The target was the bacterial molybdenum cofactor biosynthesis protein MoaD.

Target sequence: MSVIVRIPTALRKITADQDRVPADGASLSQCIASLETSYPGLKERLCDEAGEIRRFVNVYVNGEDVRFLQGLATPLNDGDEVSIVPAVAGGRTAWP

Starting minibinder sequence: PSEDEVMDRLVEEVIRRVRGELTEDELRDLEFAMHGYFEYNPRRHRRFRRAARRNGGDVDRVYDELSDDIDDLLREFRRALRR

A model of the two together, with the target as the first chain:
Amino acid sequence: MSVIVRIPTALRKITADQDRVPADGASLSQCIASLETSYPGLKERLCDEAGEIRRFVNVYVNGEDVRFLQGLATPLNDGDEVSIVPAVAGGRTAWP
Amino acid sequence: PSEDEVMDRLVEEVIRRVRGELTEDELRDLEFAMHGYFEYNPRRHRRFRRAARRNGGDVDRVYDELSDDIDDLLREFRRALRR
Repeated sequence: MSVIVRIPTALRKITADQDRVPADGASLSQCIASLETSYPGLKERLCDEAGEIRRFVNVYVNGEDVRFLQGLATPLNDGDEVSIVPAVAGGRTAWP
Repeated sequence: PSEDEVMDRLVEEVIRRVRGELTEDELRDLEFAMHGYFEYNPRRHRRFRRAARRNGGDVDRVYDELSDDIDDLLREFRRALRR
């Protein structure tokens, strides 16, 4: 599955200032592994030591928060848009 | 300097001031929280941009102008860490 990943400002030093990068994977976890291969250091910024998405990081697939889907197991389709968005404490649904 | 460069410097300054209070993992989370706080709320983003423009990249002055926002951010961030 080929997807486009939107990169927040906080991570653009790792992606050489690209705000959108391609990635591959049948699931969000595979997509993150693809990103790590292309941009070493990205996985550490998205996931904690236990391998879970960090609590201050939101991930959306086509605008839907993966925490209300299958998390890292969320399936991806060709042309999906994955958005990585910093979260702030203000509730579990801080935004978008 | 650009607004992105000012944000980077502000993040570094906040981290420098709290480094002894947080773990390295928590500091990584704080960097994200700062971007979320200032960039994903229109009112706070406008305050940040104004502070950046008015102070020409002088991070100490930007910090001072945004000190209420930074205090609020740190209070919310610390609260979230305890949950």

Every target–binder structure here was modelled, and every binding outcome was predicted from those models rather than measured.

## Step 1: positions 32 and 40

Two mutations were made in the binder's second helix: F to H at position 32 and Y to E at position 40. F32 had sat among target A10, L11, V57 and P86, and Y40 against target V85 and P86.

The pair underperformed in silico, so the starting design remained the baseline. H32 hydrogen-bonded to the backbone of target R45 and met F56 and V57, while E40 only grazed target P86 and W95. Binder D4 gained contact with target T9. Putting polar groups on nonpolar surface was the likely cost, though the two mutations could not be separated.

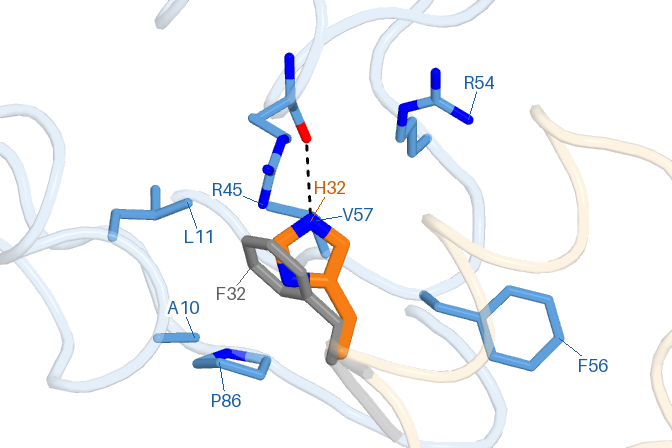
F to H at position 32, with the old side chain gray, the new one orange, and target residues including L11, V57 and P86 blue. In every panel, a dashed line is a polar contact in that particular model; the text counts only contacts that most of the models share.

## Step 2: position 77

The mutation was F to L at position 77, in the fourth helix, where the ring had rested on target F56. It was predicted to be tolerated, and the baseline was unchanged. L77 met the same target residue, suggesting that this contact did not require an aromatic side chain.

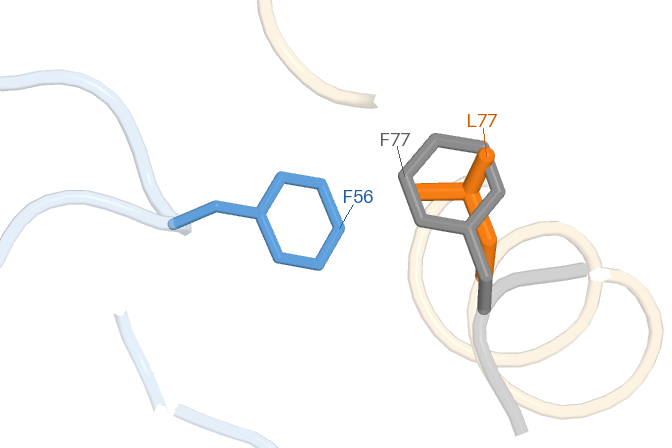
F to L at position 77, beside target F56.

## Step 3: positions 35 and 36

This step combined H to M at position 35 with G to A at position 36, both in the second helix. H35 had contacted target T9, A10 and P86, while G36 had brushed target P86 and V88.

The variant scored below the baseline and was dropped. M35 retained only target A10, and A36 pressed against target P86. Methionine may have covered the patch less well than a flat ring, or the added methyl at 36 may have crowded it.

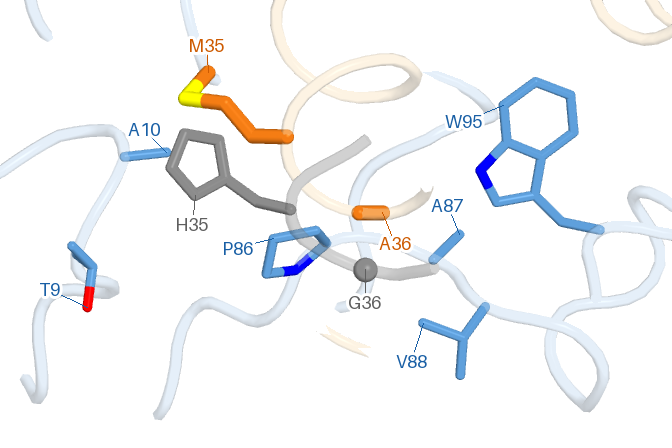
H to M at position 35 and G to A at position 36, near target T9, A10 and P86.

## Step 4: positions 40 and 81

Y to I at position 40 came with L to D at position 81. Y40 had lain against target V85 and P86, and L81, in the fourth helix, against target F56.

The design scored about level with the baseline, which stayed. I40 moved to target V88, and D81 scarcely reached target R55. Binder A33 now met target F56, and binder R83 approached the like-charged target R55. The new nonpolar contacts may have offset the lost ones.

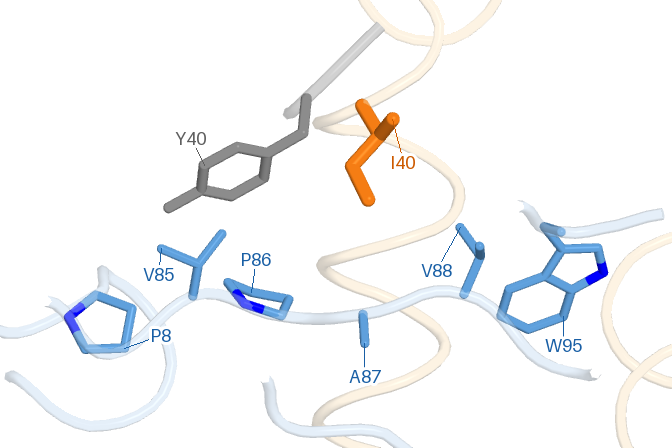
Y to I at position 40, near target V85, P86 and V88.

## Step 5: position 12

In the first helix, E to Y at position 12 replaced a residue with no persistent target contact. The change was neutral in silico and was not kept. Y12 found no lasting partner either, which probably explained the indifference, although binder Y40 picked up target T93.

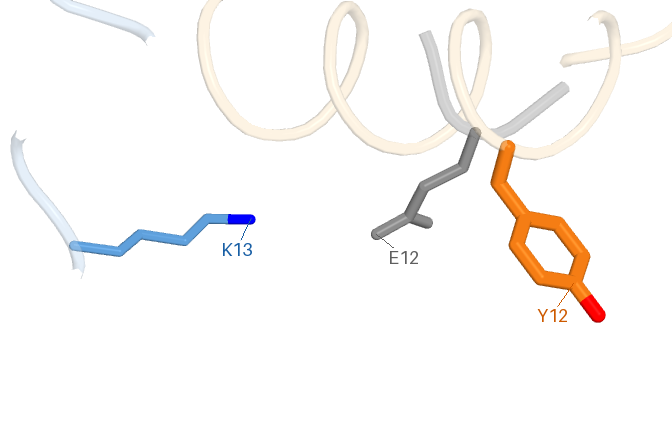
E to Y at position 12, shown with target K13.

## Step 6: positions 77 and 83

The mutations were F to Q at position 77 and R to K at position 83. F77 had leaned on target F56, and R83, at the binder's C-terminus, had skimmed target R55.

Together they were predicted to be damaging and were discarded. The binder could not be placed reliably, so no new contacts could be read. Since leucine had been tolerated at 77, a polar amide facing target F56 was a plausible cause, but it was not tested alone.

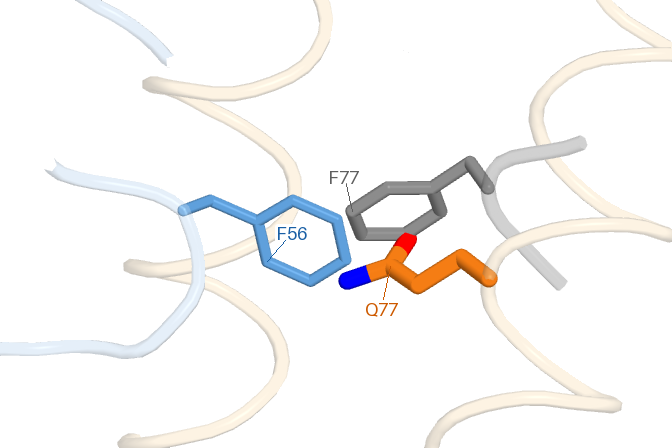
F to Q at position 77, shown with target F56.

## Step 7: position 28

R to K at position 28 altered a second-helix residue that had formed a salt bridge with target E44 while lying near the positive target R54.

The variant roughly matched the baseline in silico and was not adopted. K28 lay against both residues, preserving the salt bridge and the like-charge pairing. Binder F32 traded target A10 for R45. Exchanging one positive side chain for another apparently left the electrostatic balance intact.

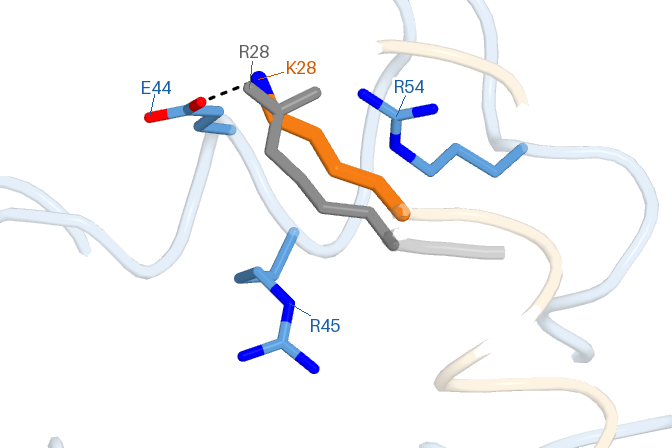
R to K at position 28, among target E44, R45 and R54.

## Step 8: positions 25 and 80

D to H at position 25 was paired with A to P at position 80. D25, in the second helix, had made a salt bridge with target R54, close to the negative E49. A80, in the fourth, had touched target F56 and hydrogen-bonded through its backbone to target R55.

The pair scored below the baseline and was set aside. H25 met target D48 and hydrogen-bonded to R54, but P80 held no stable contact. New contacts from binder R28 and A33 to target E44 and F56, respectively, did not compensate. Proline may have distorted the helix end, and the lost salt bridge may also have mattered.

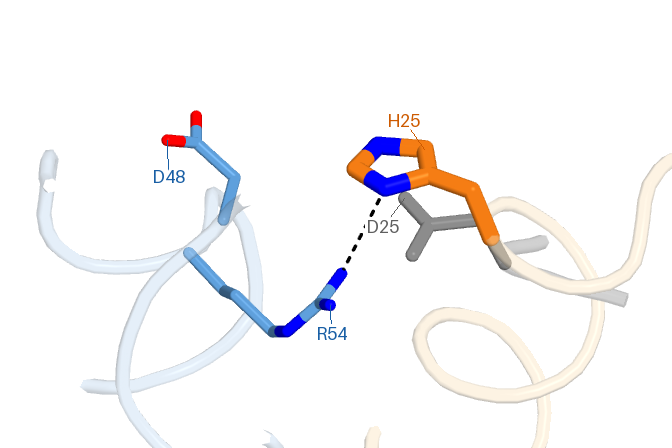
D to H at position 25, near target D48 and R54.

## Step 9: positions 28 and 32

This step made R to Y at position 28 and F to M at position 32. R28 had paired with target E44 near R54, and F32 had occupied the patch of target A10, L11, V57 and P86.

The design outperformed the baseline in silico and replaced it, carrying both mutations forward. Y28 hydrogen-bonded to target E44 and lay along E44, R45 and R54. M32 kept the phenylalanine's partners and added target F56. Binder D25 gained contact with target E49 and a backbone hydrogen bond to R54, and binder A33 met target F56.

Tyrosine plausibly removed a repulsion while still engaging target E44. Flexible, nonpolar methionine may have fitted the patch in a way histidine had not. Neither mutation could be credited alone.

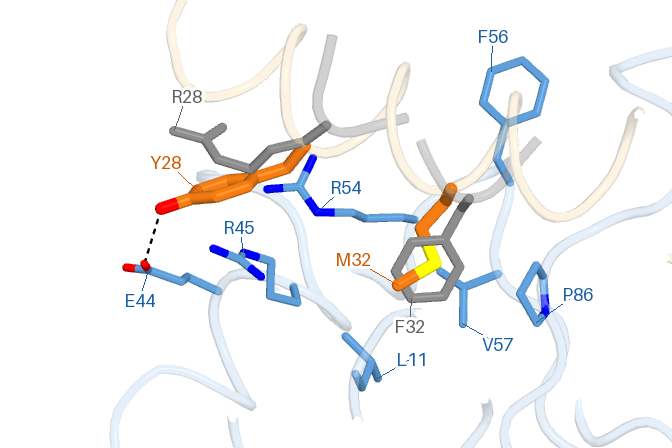
R to Y at position 28 and F to M at position 32, with target L11, E44, R54, F56 and V57.

## Step 10: positions 8 and 76

D to E at position 8, in the first helix, accompanied E to H at position 76, in the fourth. In this baseline, D8 had only grazed target K13, and E76 target G90.

The pair was predicted to be tolerated but was not retained. E8 settled against target K13, and H76 against target W95 and P96. Those last two residues ended the target chain, where mobility may have made added contact worth little.

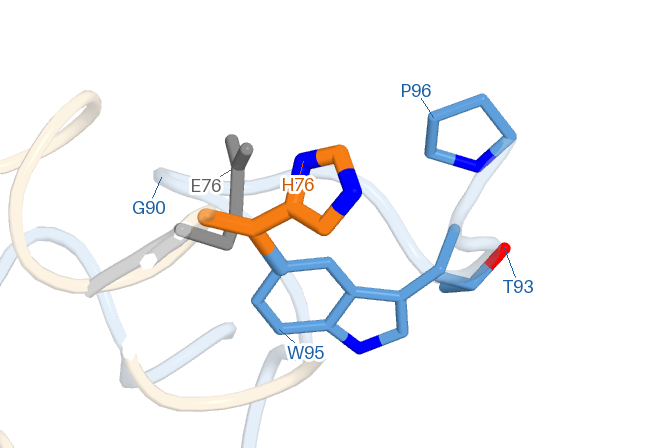
E to H at position 76, near target G90, W95 and P96.

## Step 11: position 31

The mutation was E to N at position 31, in the second helix, where glutamate had formed a salt bridge with target R45. It scored on a par with the baseline, which stood. N31 made only a glancing contact with target A10. The bridge seemed dispensable, as ion pairs often are when water competes for them.

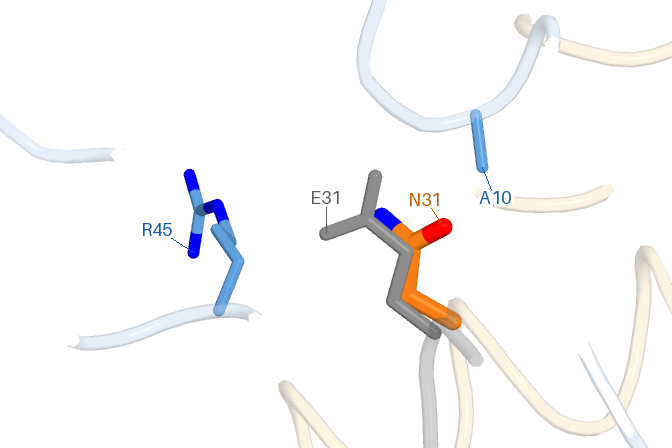
E to N at position 31, with target A10 and R45.

## Step 12: positions 25 and 39

D to S at position 25 came with E to K at position 39, both in the second helix. D25 had held target R54 by a salt bridge and a backbone hydrogen bond while touching the like-charged E49. E39 had brushed target T9.

No clear change was predicted, and neither mutation was kept. S25 hydrogen-bonded to target E49 and R54 and preserved the backbone bond, while K39 stayed at the fringe of target T9. Hydrogen bonds may have stood in for the salt bridge, or the mutations may have offset each other.

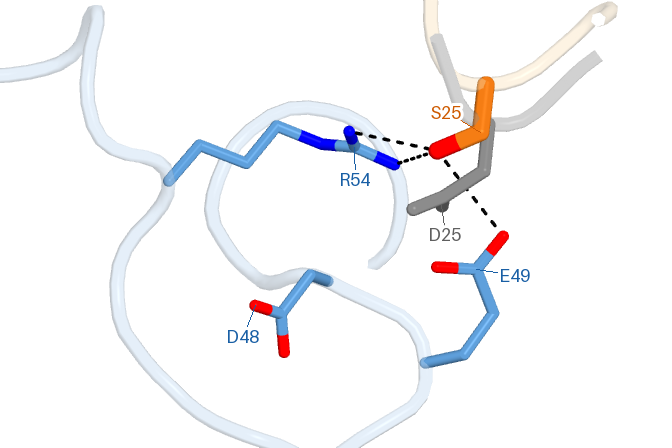
D to S at position 25, near target D48, E49 and R54.

## Step 13: position 29

D to K at position 29 changed a second-helix residue that had formed a salt bridge with target R54 and rested against F56.

It was predicted to be severely damaging and was rejected. The modelling gave no trustworthy arrangement of the complex. The likely reason was that reversing the charge turned attraction to target R54 into repulsion, with a longer side chain to accommodate as well.

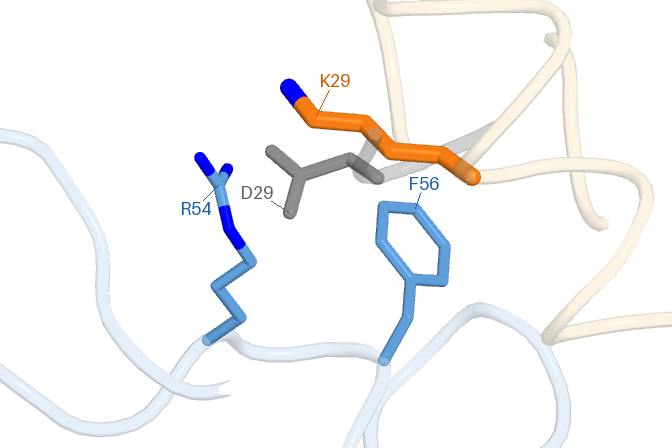
D to K at position 29, shown with target R54 and F56.

## Step 14: position 36

The mutation was G to Y at position 36, where glycine had lightly touched target P86, A87 and V88.

The variant scored far below the baseline and was discarded. No dependable placement emerged, so the reason could only be inferred: the helix probably passed too close to this target segment to admit a large ring. The decline in step 3, which included alanine here, was consistent with that reading.

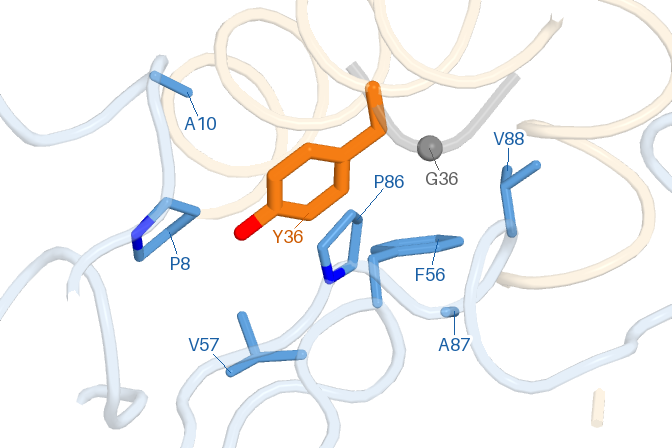
G to Y at position 36, shown with target P86, A87 and V88.

## Step 15: position 83

R to Q at position 83 changed the terminal residue, which had made faint contact with target R55 and G90. It was predicted to be tolerated, leaving the baseline in place. Q83 still only skimmed target R55, so the side-chain charge here appeared to matter little.

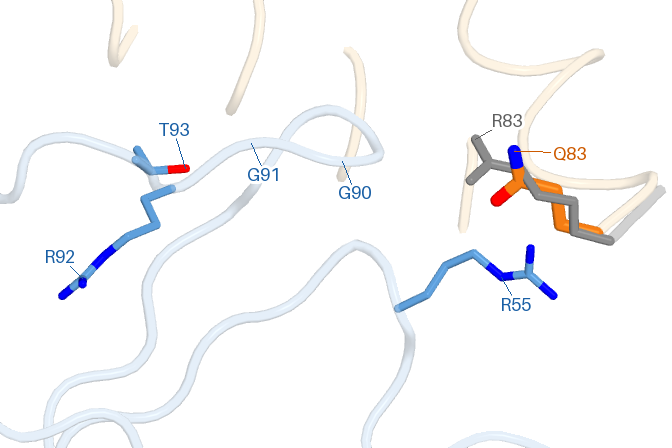
R to Q at position 83, near target R55 and G90.

## Step 16: positions 25 and 33

D to N at position 25 was combined with A to L at position 33, also in the second helix. D25 had engaged target R54 beside E49, and A33 had touched target F56.

The design performed much like the baseline in silico and was not carried forward. N25 hydrogen-bonded to target E49 and R54 and kept the backbone bond, and L33 remained on target F56. Both positions retained their partners, perhaps explaining the even result.

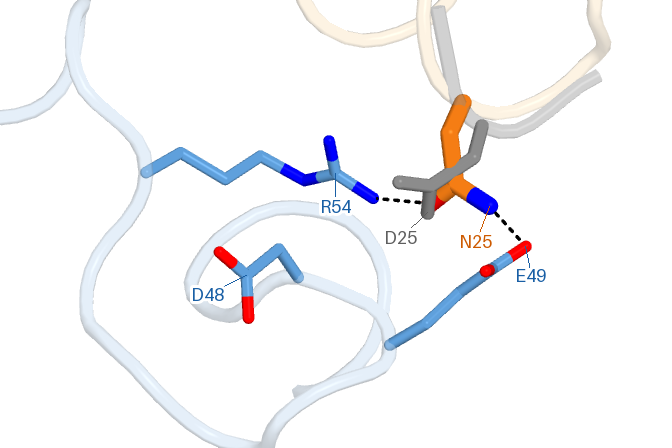
D to N at position 25, near target D48, E49 and R54.

## Step 17: positions 33 and 76

This step made A to Y at position 33 and E to D at position 76. A33 had sat against target F56, and E76 had just reached target G90.

The pair was predicted to be advantageous, and both mutations entered the baseline. Y33 spanned target F56 and V88, D76 had no lasting contact, and binder H35 lost target P86. Wider nonpolar coverage by the tyrosine ring was the likelier explanation, although it was never isolated from the change at 76.

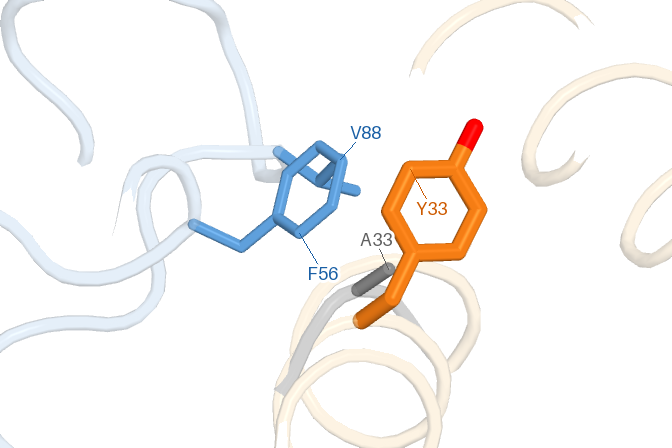
A to Y at position 33, with target F56 and V88.

## Step 18: position 25

D to S at position 25 was now made alone. D25 had held its salt bridge and backbone hydrogen bond to target R54. It had also lain against the negative target E49, hydrogen-bonding to that residue's backbone.

The variant scored above the baseline and succeeded it. S25 hydrogen-bonded to target R54 through both backbone and side chain and no longer contacted E49. Serine may have relieved repulsion while still holding R54. Yet serine and asparagine had brought no gain in steps 12 and 16, so any such benefit either depended on the newer background or had been masked by their companion mutations.

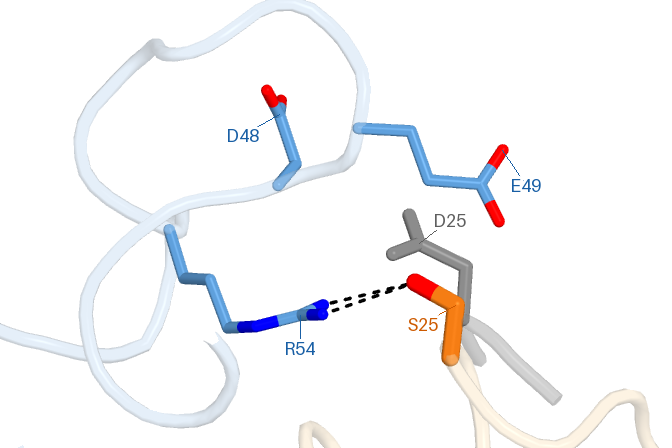
D to S at position 25, with target D48, E49 and R54.

## Step 19: positions 39 and 81

E to A at position 39 was paired with L to F at position 81. In this baseline, E39 had marginal contact with target T9, and L81 with target R55.

The pair underperformed in silico and was dropped. A39 had no stable partner. F81 reached target F56, but binder A80 lost its contact with that ring. Binder Y40 left target V85 and hydrogen-bonded to the backbone of P86. The bulkier residue at 81 may have displaced existing packing, though a cost at 39 could not be excluded.

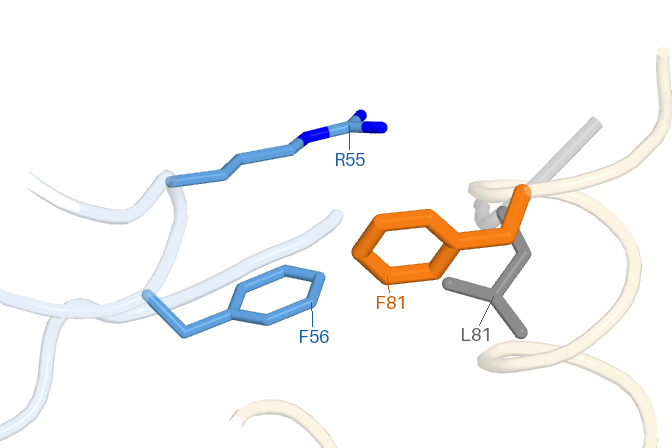
L to F at position 81, near target R55 and F56.

## The final design and what the predictions favored

The best design came from step 18 and scored far above the start, with a confidently modelled interface. It carried D to S at position 25, R to Y at position 28, F to M at position 32, A to Y at position 33 and E to D at position 76.

Final sequence: PSEDEVMDRLVEEVIRRVRGELTESELYDLEMYMHGYFEYNPRRHRRFRRAARRNGGDVDRVYDELSDDIDDLLRDFRRALRR

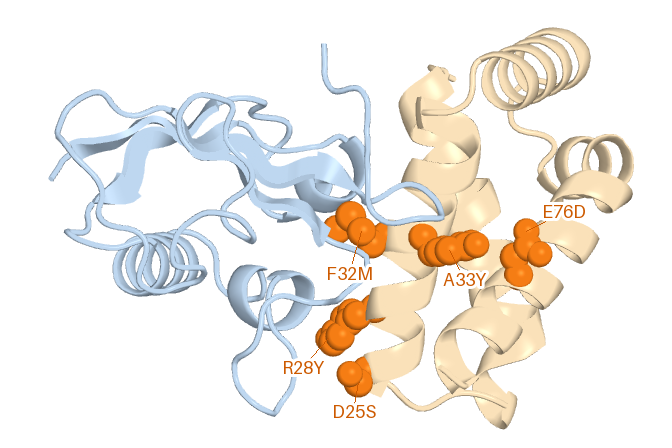
The final complex, with the target pale blue, the binder pale orange and the side chains that differ from the start as orange spheres.

The predictions favored a binder whose second helix covered the target's nonpolar surface around F56 and P86. Binder M32 supplied a flexible hydrophobic side chain to target A10, L11, F56, V57 and P86. Rings flanked it: Y33 on target F56, H35 on target T9 and A10, and Y40 on target V85, P86 and V88. The fourth helix also met target F56, through a hydrophobic residue at 77, either phenylalanine or leucine, and a small A80 whose backbone hydrogen-bonded to target R55.

Around target R54, the predictions favored an acidic residue at binder position 29, a small neutral hydrogen-bonding residue at 25, and an uncharged tyrosine at 28 that also reached target E44. The preferences at 28, 32 and 33 rested on paired mutations. Binder positions 8, 12, 31, 76 and 83 each accepted a substitution with little predicted effect.

The clearest things to avoid were a positive charge at 29 and bulk in place of glycine at 36. Paired mutations argued less firmly against polar residues at 32 and 77, methionine at 35, glutamate at 40, proline at 80 and phenylalanine at 81.